Design review of a nanobody against hypoxanthine phosphoribosyltransferase

The starting design is a nanobody that sits across a helix, a strand and a loop of hypoxanthine phosphoribosyltransferase from candidate division WS6 bacterium 34_10. All structures, gains and losses described here are computed rather than measured.

Target sequence: MIENNSENEAVYEVLLTEDQISERICELGDEIIEDYKDSDKELILVGILNGAYMFTSDLSKRLEPLSPYVDFIGFSSYPEGEKPNQLPELRLDTKLNIDGKNVIIVEDIVDTGHSIHEAKELLSRKNPNSIKVCSLLSKPSRREIEVEIDYLGFEIPNYWVVGFGLDEDEQFRFNEKIYRKIVR

Starting design: QVQLVETGGGLVQAGGSLRLSCAASGSTFSLLTMGWFRQAPGKEREFVATIYVVLGTTYYADSVKGRFTISRDNGKNMVYLQMHSLKPEDTAIYYCAAARAYTRYDSSKFNYWGQGTQVTVSS

This is the structural model for those sequences.
């Protein structure tokens, strides 16, 4: 339980425990290893900052048998309540050359689908051998465009979630659990 | 992978009681919802009851509310369906199911299924 000490207007309850997250990441890692173990192409994980930093770190450790490279990409976001249909703008591009390599985009949550769509579009122009998507969470009720998620951790309802990289005003990212916010 | 094994089915007189058990083994920490569905001969599989693993919230089909209770023993990876006031209409194969999603009754969201246990309620 995370308590908001100011005015006590919100309560957070555990939605996913650290053990649930860890076990699911192991399962996803096993699936990825099975899919890529016979490839002669290098594997690059591209985490979507900032939210996916923790998931990317933990997933990369499970993928040690594949010796993956780890890179990141970042998009701007708009303030809450402003033009939510506007496409995100690239803030930070990948550093590594992905030409001819296998890419897995690593995301903390897919809700509208726009960030994944834009990331796939941008990375496809760099001529990778393949692009797949791994997301820890999906909120399909929030989908605005359809996207394929090749490796999905958990599906959740339209909850406001924090922890394990997910934030509220840049807070709570460090927590090992994922919490849902309850408005009172 | 997750394996689910149901026990506790059998023949019971109308008005009687049974308790079904479901043992989950394997990578059970990734499960968010567990529950029971049933299928009578010639009918489609229907929702009976589900429980959210972490939150403990329960959901029931209208036809079983007040008569059936779903519960979970986290220490034993067990889910139970306590059935009271059984009716001939409750005759079916009962399936334990589990999902990596928080879902109430949508069978398409359940990733794992047991092989089923027969419940027969005689009039």
């Amino acid at each position: 339980m995370i308590e908001n000490n100011s005015e006590n207007e919100a309560v957070y309850e555990v939605l996913l425990t650290e053990d649930q997250i860890s076990e699911r990441i192991c399962e996803l890692g096993d699936e990825i290893i099975e899919d890529y173990k016979d490839s002669d192409k290098e594997l690059i994980l591209v985490g979507i900052l900032n939210g996916a930093y923790m998931f990317t770190s933990d997933l990369s450790k499970r993928l040690e048998p594949l010796s993956p490279y780890v890179d990141f990409i970042g998009f701007s976001s708009y303030p809450e309540g402003e033009k939510p249909n506007q496409l995100p703008e690239l803030r930070l591009d990948t550093k590594l050359n992905i030409d001819g390599k296998n890419v897995i985009i690593v995301e903390d949550i897919v809700d509208t689908g726009h960030s994944i769509h834009e990331a796939k579009e941008l990375l496809s122009r760099k001529n990778p051998n393949s692009i797949k998507v791994c997301s820890l969470l999906s909120k399909p009720s929030r989908r605005e465009i359809e996207v394929e998620i090749d490796y999905l951790g958990f599906e959740i309802p339209n909850y406001w979630v924090v922890g394990f990289g997910l934030d509220e005003d840049e807070q709570f990212r460090f927590n090992e659990k994922i919490y849902r916010k309850i408005v009172r | 992978q997750v394996q689910l094994v149901e026990t506790g089915g059998g023949l019971v007189q109308a008005g009687g009681s049974l308790r079904l058990s479901c043992a989950a083994s394997g990578s059970t920490f990734s499960l968010l919802t567990m529950g029971w569905f049933r299928q009578a001969p010639g009918k489609e599989r229907e929702f009976v009851a589900t429980i959210y693993v972490v939150l403990g919230t329960t959901y029931y089909a209208d036809s079983v509310k007040g008569r059936f209770t779903i519960s979970r023993d986290n220490g034993k990876n067990m889910v139970y369906l306590q059935m009271h006031s059984l009716k001939p209409e409750d005759t079916a194969i009962y399936y334990c199911a589990a999902a990596r999603a928080y879902t109430r009754y949508d069978s398409s969201k359940f990733n794992y299924w047991g092989q089923g246990t027969q419940v027969t309620v005689s009039s």

Numbering runs sequentially along each chain. The binder's CDR1 lies against the target helix around Q20, E23, R24 and E27, while CDR2 touches the strand at E13 and V14. CDR3 pairs its backbone with target loop residue E155. Each candidate modifies the incumbent, the best design so far. Changed residues are always the binder's, and their contact partners the target's.

The first candidate combines L32W, R100Y and A101N. L32 rests against target L16 and F154, R100 against the like-charged R24, and A101 against E155. The predicted effect is strongly negative, with no reliable placement of the binder. Tryptophan may be too large for the leucine's space.

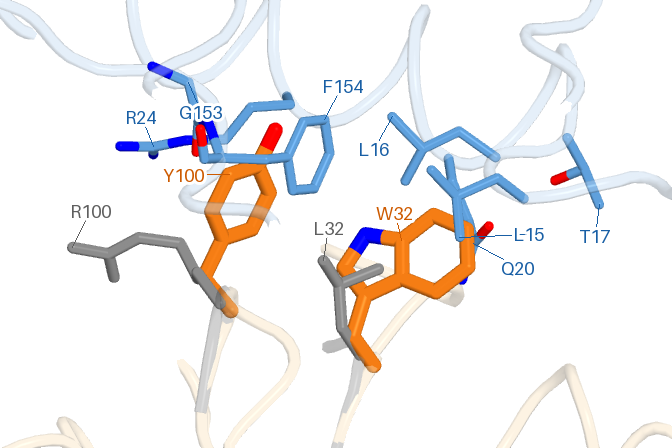
L32W and R100Y overlaid on the incumbent's pose near target L16, R24 and F154, with old side chains gray, new ones orange and target residues blue. Dashes in these pictures mark polar contacts in a single prediction; the discussion ignores those that don't recur across predictions.

Next come F29M and Y102W. F29 lies along target D19, Q20 and E23, while Y102 touches L15 and P157 and hydrogen-bonds to the L15 backbone. The pair is computed to be highly unfavorable, leaving the pose uncertain. Losing the tyrosine hydroxyl is one plausible cause.

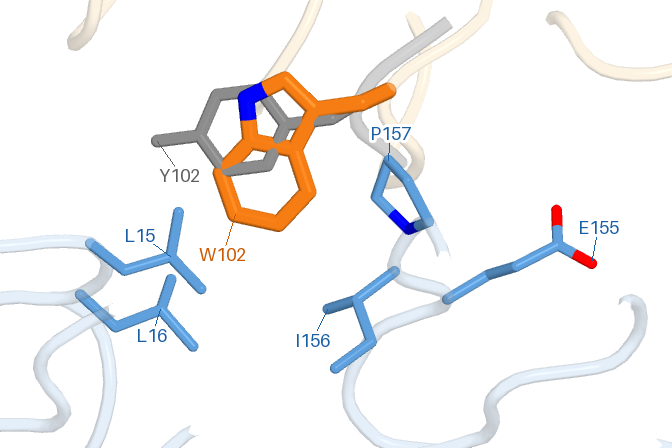
Y102W beside target L15 and P157.

L32F, V53L and L55R alter residues that respectively contact target L16 and F154, graze Q20, and lean on E13. This is a much poorer predicted binder. Arginine could in principle pair with E13, but no dependable structure emerges, and three larger side chains may crowd the interface.

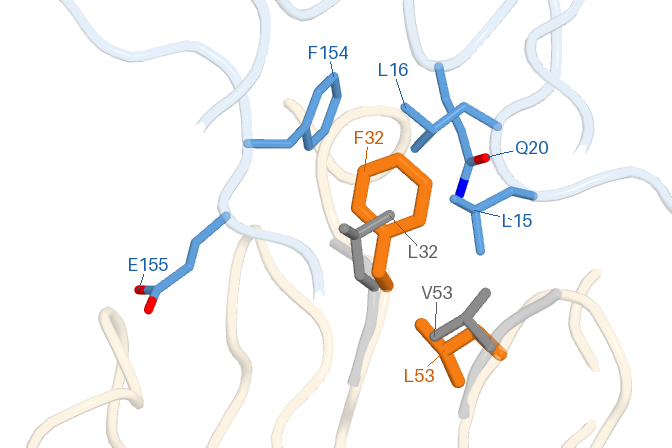
L32F and V53L overlaid near target L16, Q20 and F154.

F29H replaces the ring on the target helix, and K109Y replaces the lysine that forms a salt bridge with E155. By the model, the candidate is far less likely to bind, and its position is unresolved. Tyrosine lacks the charge for that bridge, which may contribute.

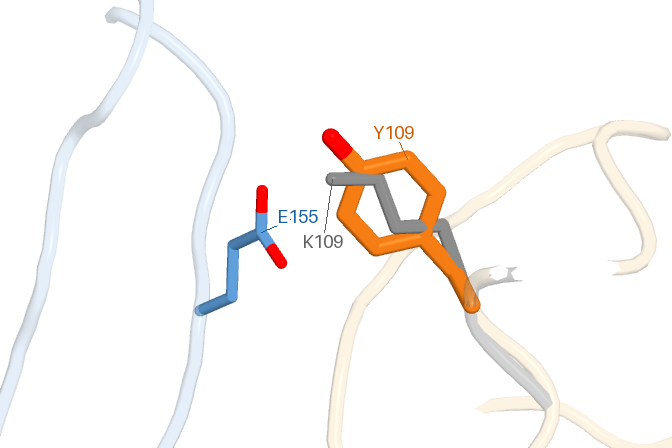
K109Y overlaid beside target E155.

V54M and L55H change the contacts with target V14 and E13, while R100D reverses the charge next to R24. Together they are predicted to be very harmful. No trustworthy pose explains why, but offering R24 an opposite charge is not enough in this combination.

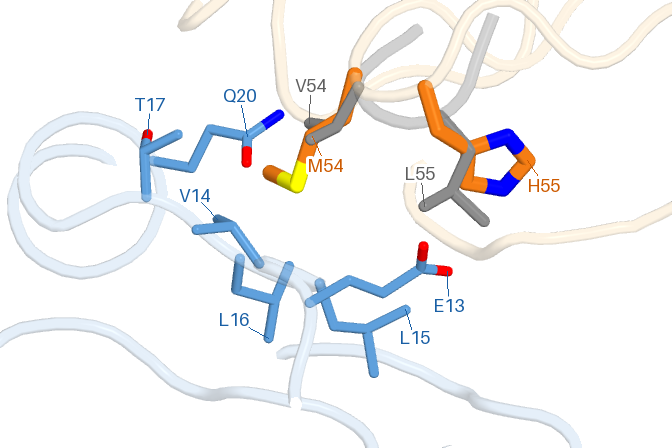
V54M and L55H overlaid along target E13, V14 and L15.

R100K, Y102L and K109R change three residues that all engage target E155. The predicted effect is sharply negative, and the binder has no settled placement. Since both charges are preserved, suspicion falls on losing the ring and hydroxyl of Y102, though that change is not isolated.

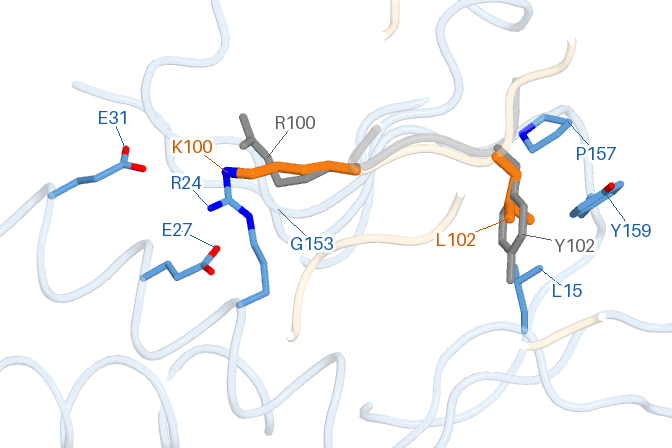
Y102L and R100K overlaid near target L15, P157 and R24.

S30Y enlarges a serine that touches target R24 and hydrogen-bonds to E27, and L55S shrinks the leucine on E13. The result is a far poorer predicted binder whose contacts cannot be assigned. Crowding at the helix and lost packing at the strand are both possible.

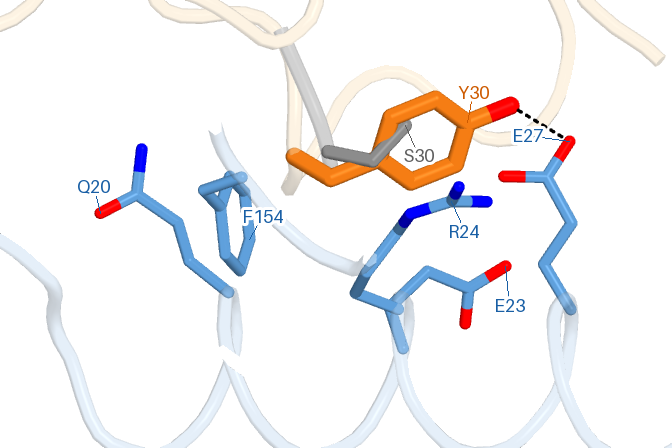
S30Y among target E23, R24 and E27.

S27G removes a hydroxyl bonded to target E23 and E27, R100Q neutralizes the charge beside R24, and Y102F removes the hydroxyl bonded to L15. The set is computed to be very unfavorable, with no convincing pose. The missing hydrogen bonds may outweigh any relief from charge repulsion.

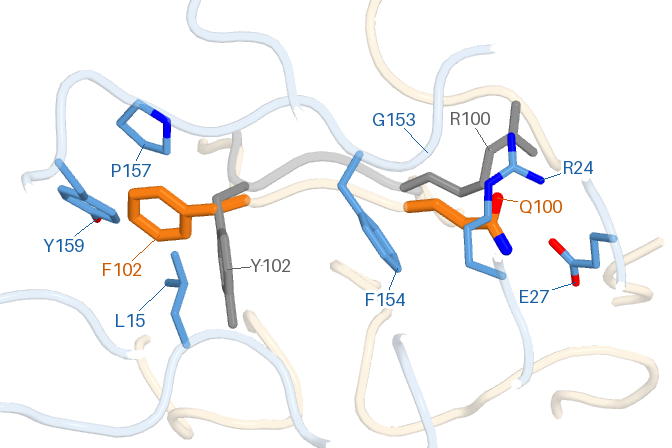
Y102F and R100Q overlaid near target L15, P157 and R24.

S30T adds a methyl group to the partner of target E27, and L31F changes a residue whose backbone bonds to Q20. The model finds binding much less likely and cannot place the binder reliably. Threonine keeps a hydroxyl, so the trouble may be bulk or an altered CDR1 shape.

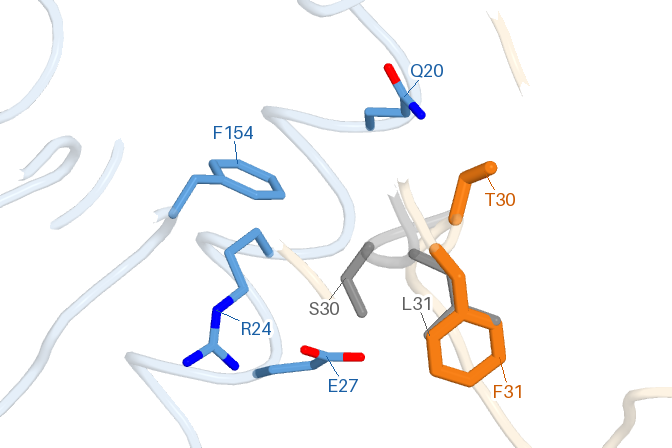
S30T and L31F overlaid near target Q20, R24 and E27.

Another candidate joins F29L, on the target helix, with R100Y, beside R24, and R104E, which replaces a residue without a steady contact. The predicted effect is positive, and it becomes the incumbent. L29 keeps D19 and E23 but loses Q20, while Y100 retains both the packing on R24 and the backbone bond to E155. Binder S30 gains target F154, and binder S27 stops packing against E23. Removing the repulsion with R24 may help, but the three changes cannot be separated.

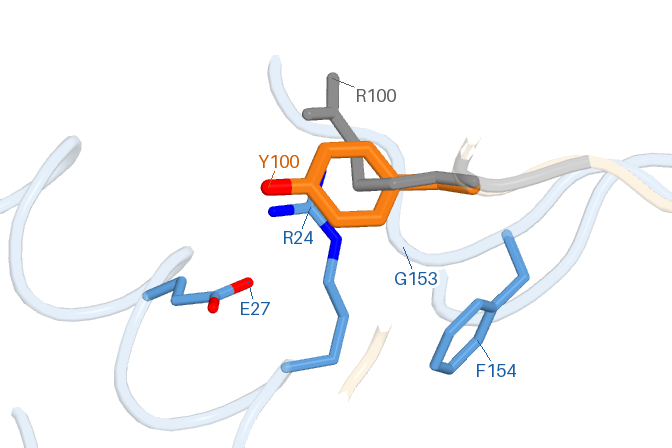
R100Y beside target R24, E27 and F154.

L32I reshapes the residue on target L16 and F154, M34V changes one with no stable contact, and Y100R returns arginine to the site beside R24. This is a better predicted binder, and all three changes carry forward. I32 keeps both partners, binder V54 and L55 gain packing on target V14 and L15, and binder L29 loses D19. The like charges are neighbors again, so that pairing is tolerable, perhaps offset by a closer fit along the strand.

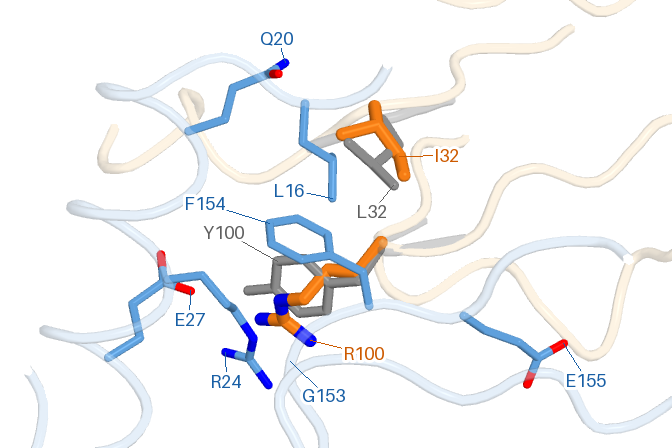
Y100R and L32I near target R24, L16 and F154.

T28K changes a residue lacking a steady partner, S30N replaces the serine bonded to target E27, and R100N shortens the side chain on R24. The combination is predicted to be severely harmful and yields no reliable pose. Asparagine can form hydrogen bonds, but may not fit where serine does.

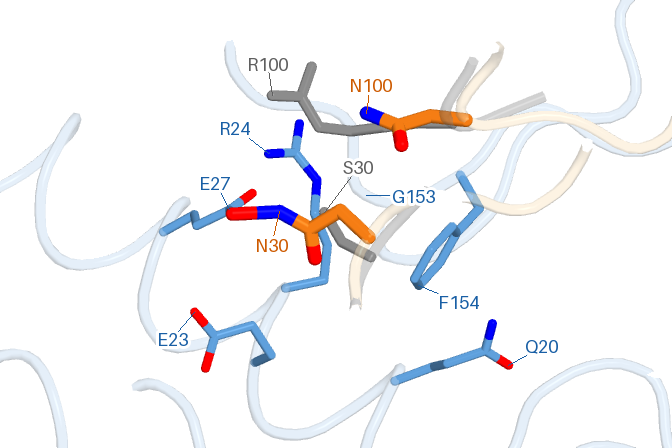
S30N and R100N near target R24, E27 and F154.

R100Y again replaces the arginine against target R24, now alongside Y105D at a position with no lasting contact. The pair is computed to be favorable and gives the new incumbent. Y100 keeps the R24 and E155 contacts and adds a hydrogen bond to E27, while D105 has no steady partner. Binder L29 regains target D19, and target E23 gains packing from binder S30 but loses its bond to binder S27. A neutral ring with a hydroxyl plausibly suits the adjacent R24 and E27, although Y105D may contribute indirectly.

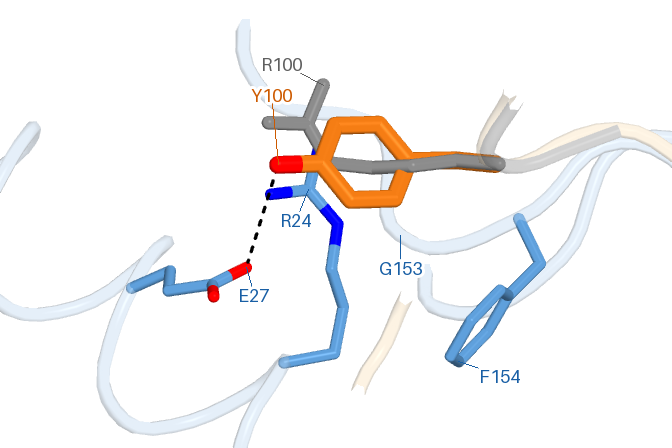
R100Y with target R24, E27 and G153.

S27Y, S30A and V54I follow. S27 now only brushes target E23 and E27, S30 bonds to E27, and V54 rests on V14. The predicted effect is negative, so the incumbent stays. Y27 lies against both glutamates, I54 also reaches T17 and Q20, and the binder's L29 backbone bonds to Q20 and E23. A30 keeps R24 and F154 but loses E23 and the E27 bond, which may cost more than the added contacts repay.

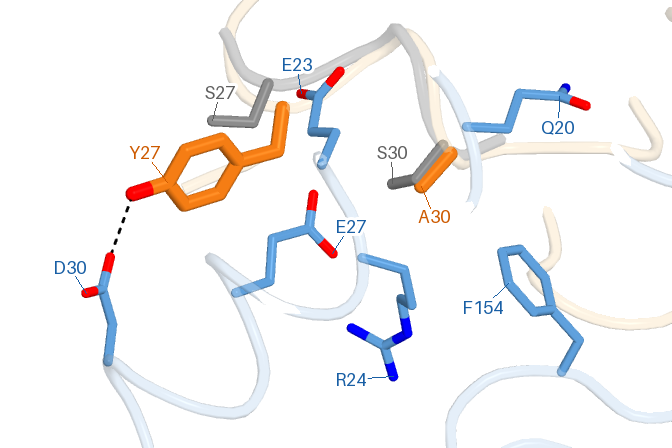
S30A and S27Y along target E23, R24 and E27.

S30K lengthens the serine beside target R24 and E27, V53S changes a residue grazing Q20, and A101N enlarges the alanine on E155. This candidate is far less likely to bind, by the model, and its pose is undetermined. Lysine and asparagine may overfill sites that hold small residues.

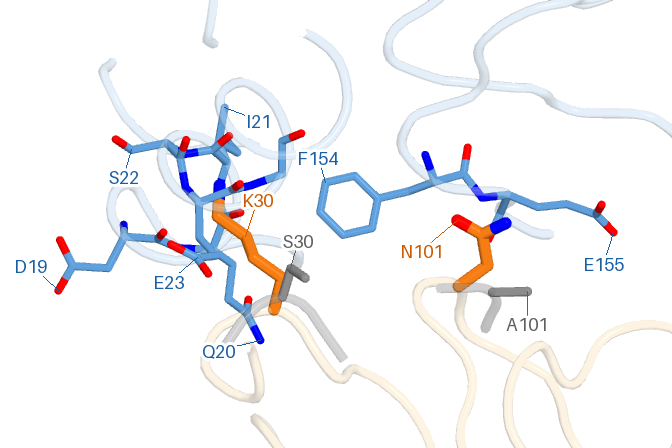
S30K and A101N overlaid near target E23, R24 and E155.

S27G and Y52I change residues lightly touching the target helix and Y159 respectively, and A101G removes the methyl group on E155. They are computed to be strongly unfavorable. There are no dependable contacts to interpret, though two glycines could loosen the binding loops.

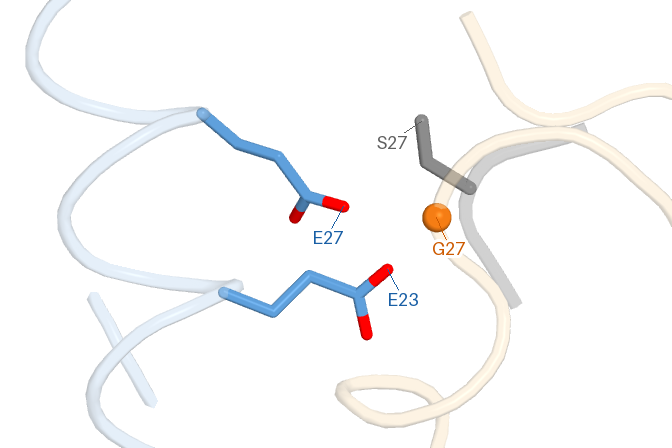
S27G beside target E23 and E27.

S30G and Y102H replace the side chains that hydrogen-bond to target E27 and the L15 backbone. The outcome is a much poorer predicted binder with no secure placement. Weakening anchors in CDR1 and CDR3 at once is a likely explanation.

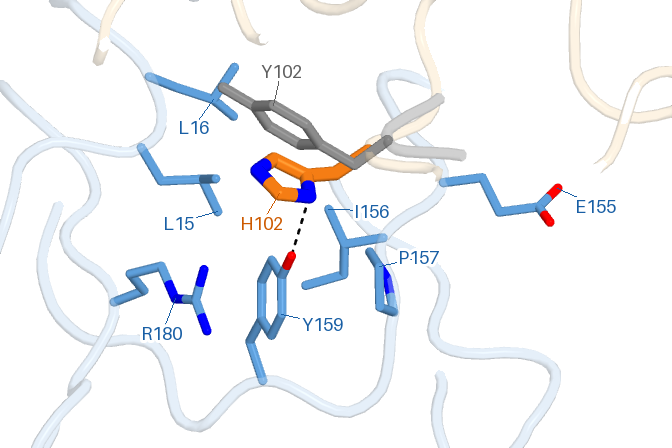
Y102H among target L15, I156 and P157.

The best design overall is the incumbent formed by R100Y and Y105D. It differs from the start by F29L, L32I, M34V, R100Y, R104E and Y105D, and is a far better predicted binder, with a confidently modelled interface.

Final design: QVQLVETGGGLVQAGGSLRLSCAASGSTLSLITVGWFRQAPGKEREFVATIYVVLGTTYYADSVKGRFTISRDNGKNMVYLQMHSLKPEDTAIYYCAAAYAYTEDDSSKFNYWGQGTQVTVSS

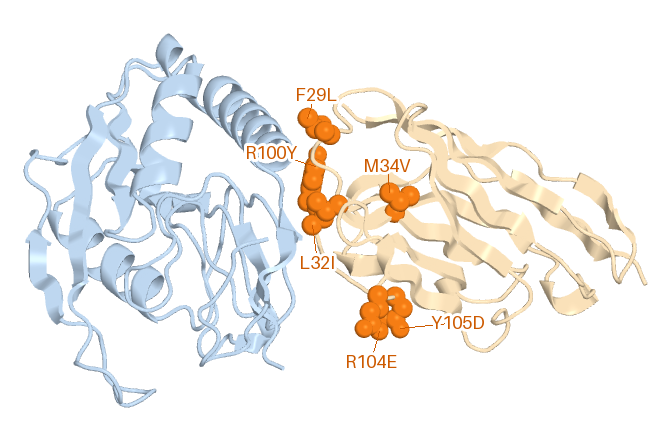
The final complex, with the target pale blue, the binder pale orange and side chains that differ from the start as orange spheres.

The predictions favor a binder that holds the target's helix, strand and loop together. At the helix, that means a small hydrogen-bonding serine at binder position 30 for target E27, and leucine at 29 against D19 and E23. Tyrosine at binder position 100 meets R24 and E27, though arginine is tolerated. Medium aliphatic side chains suit binder position 32, against target L16 and F154, and positions 54 and 55, along E13 to L15. At target E155, the favored arrangement has backbone bonds from binder Y100 and Y102, packing from A101 and a salt bridge from K109, with the Y102 hydroxyl reaching the target's L15 backbone.

The predictions argue against replacing binder S30, A101, Y102 or K109, putting aromatic bulk at 32, or making 55 polar. Every candidate carries several changes, so each of these preferences is an inference from combinations.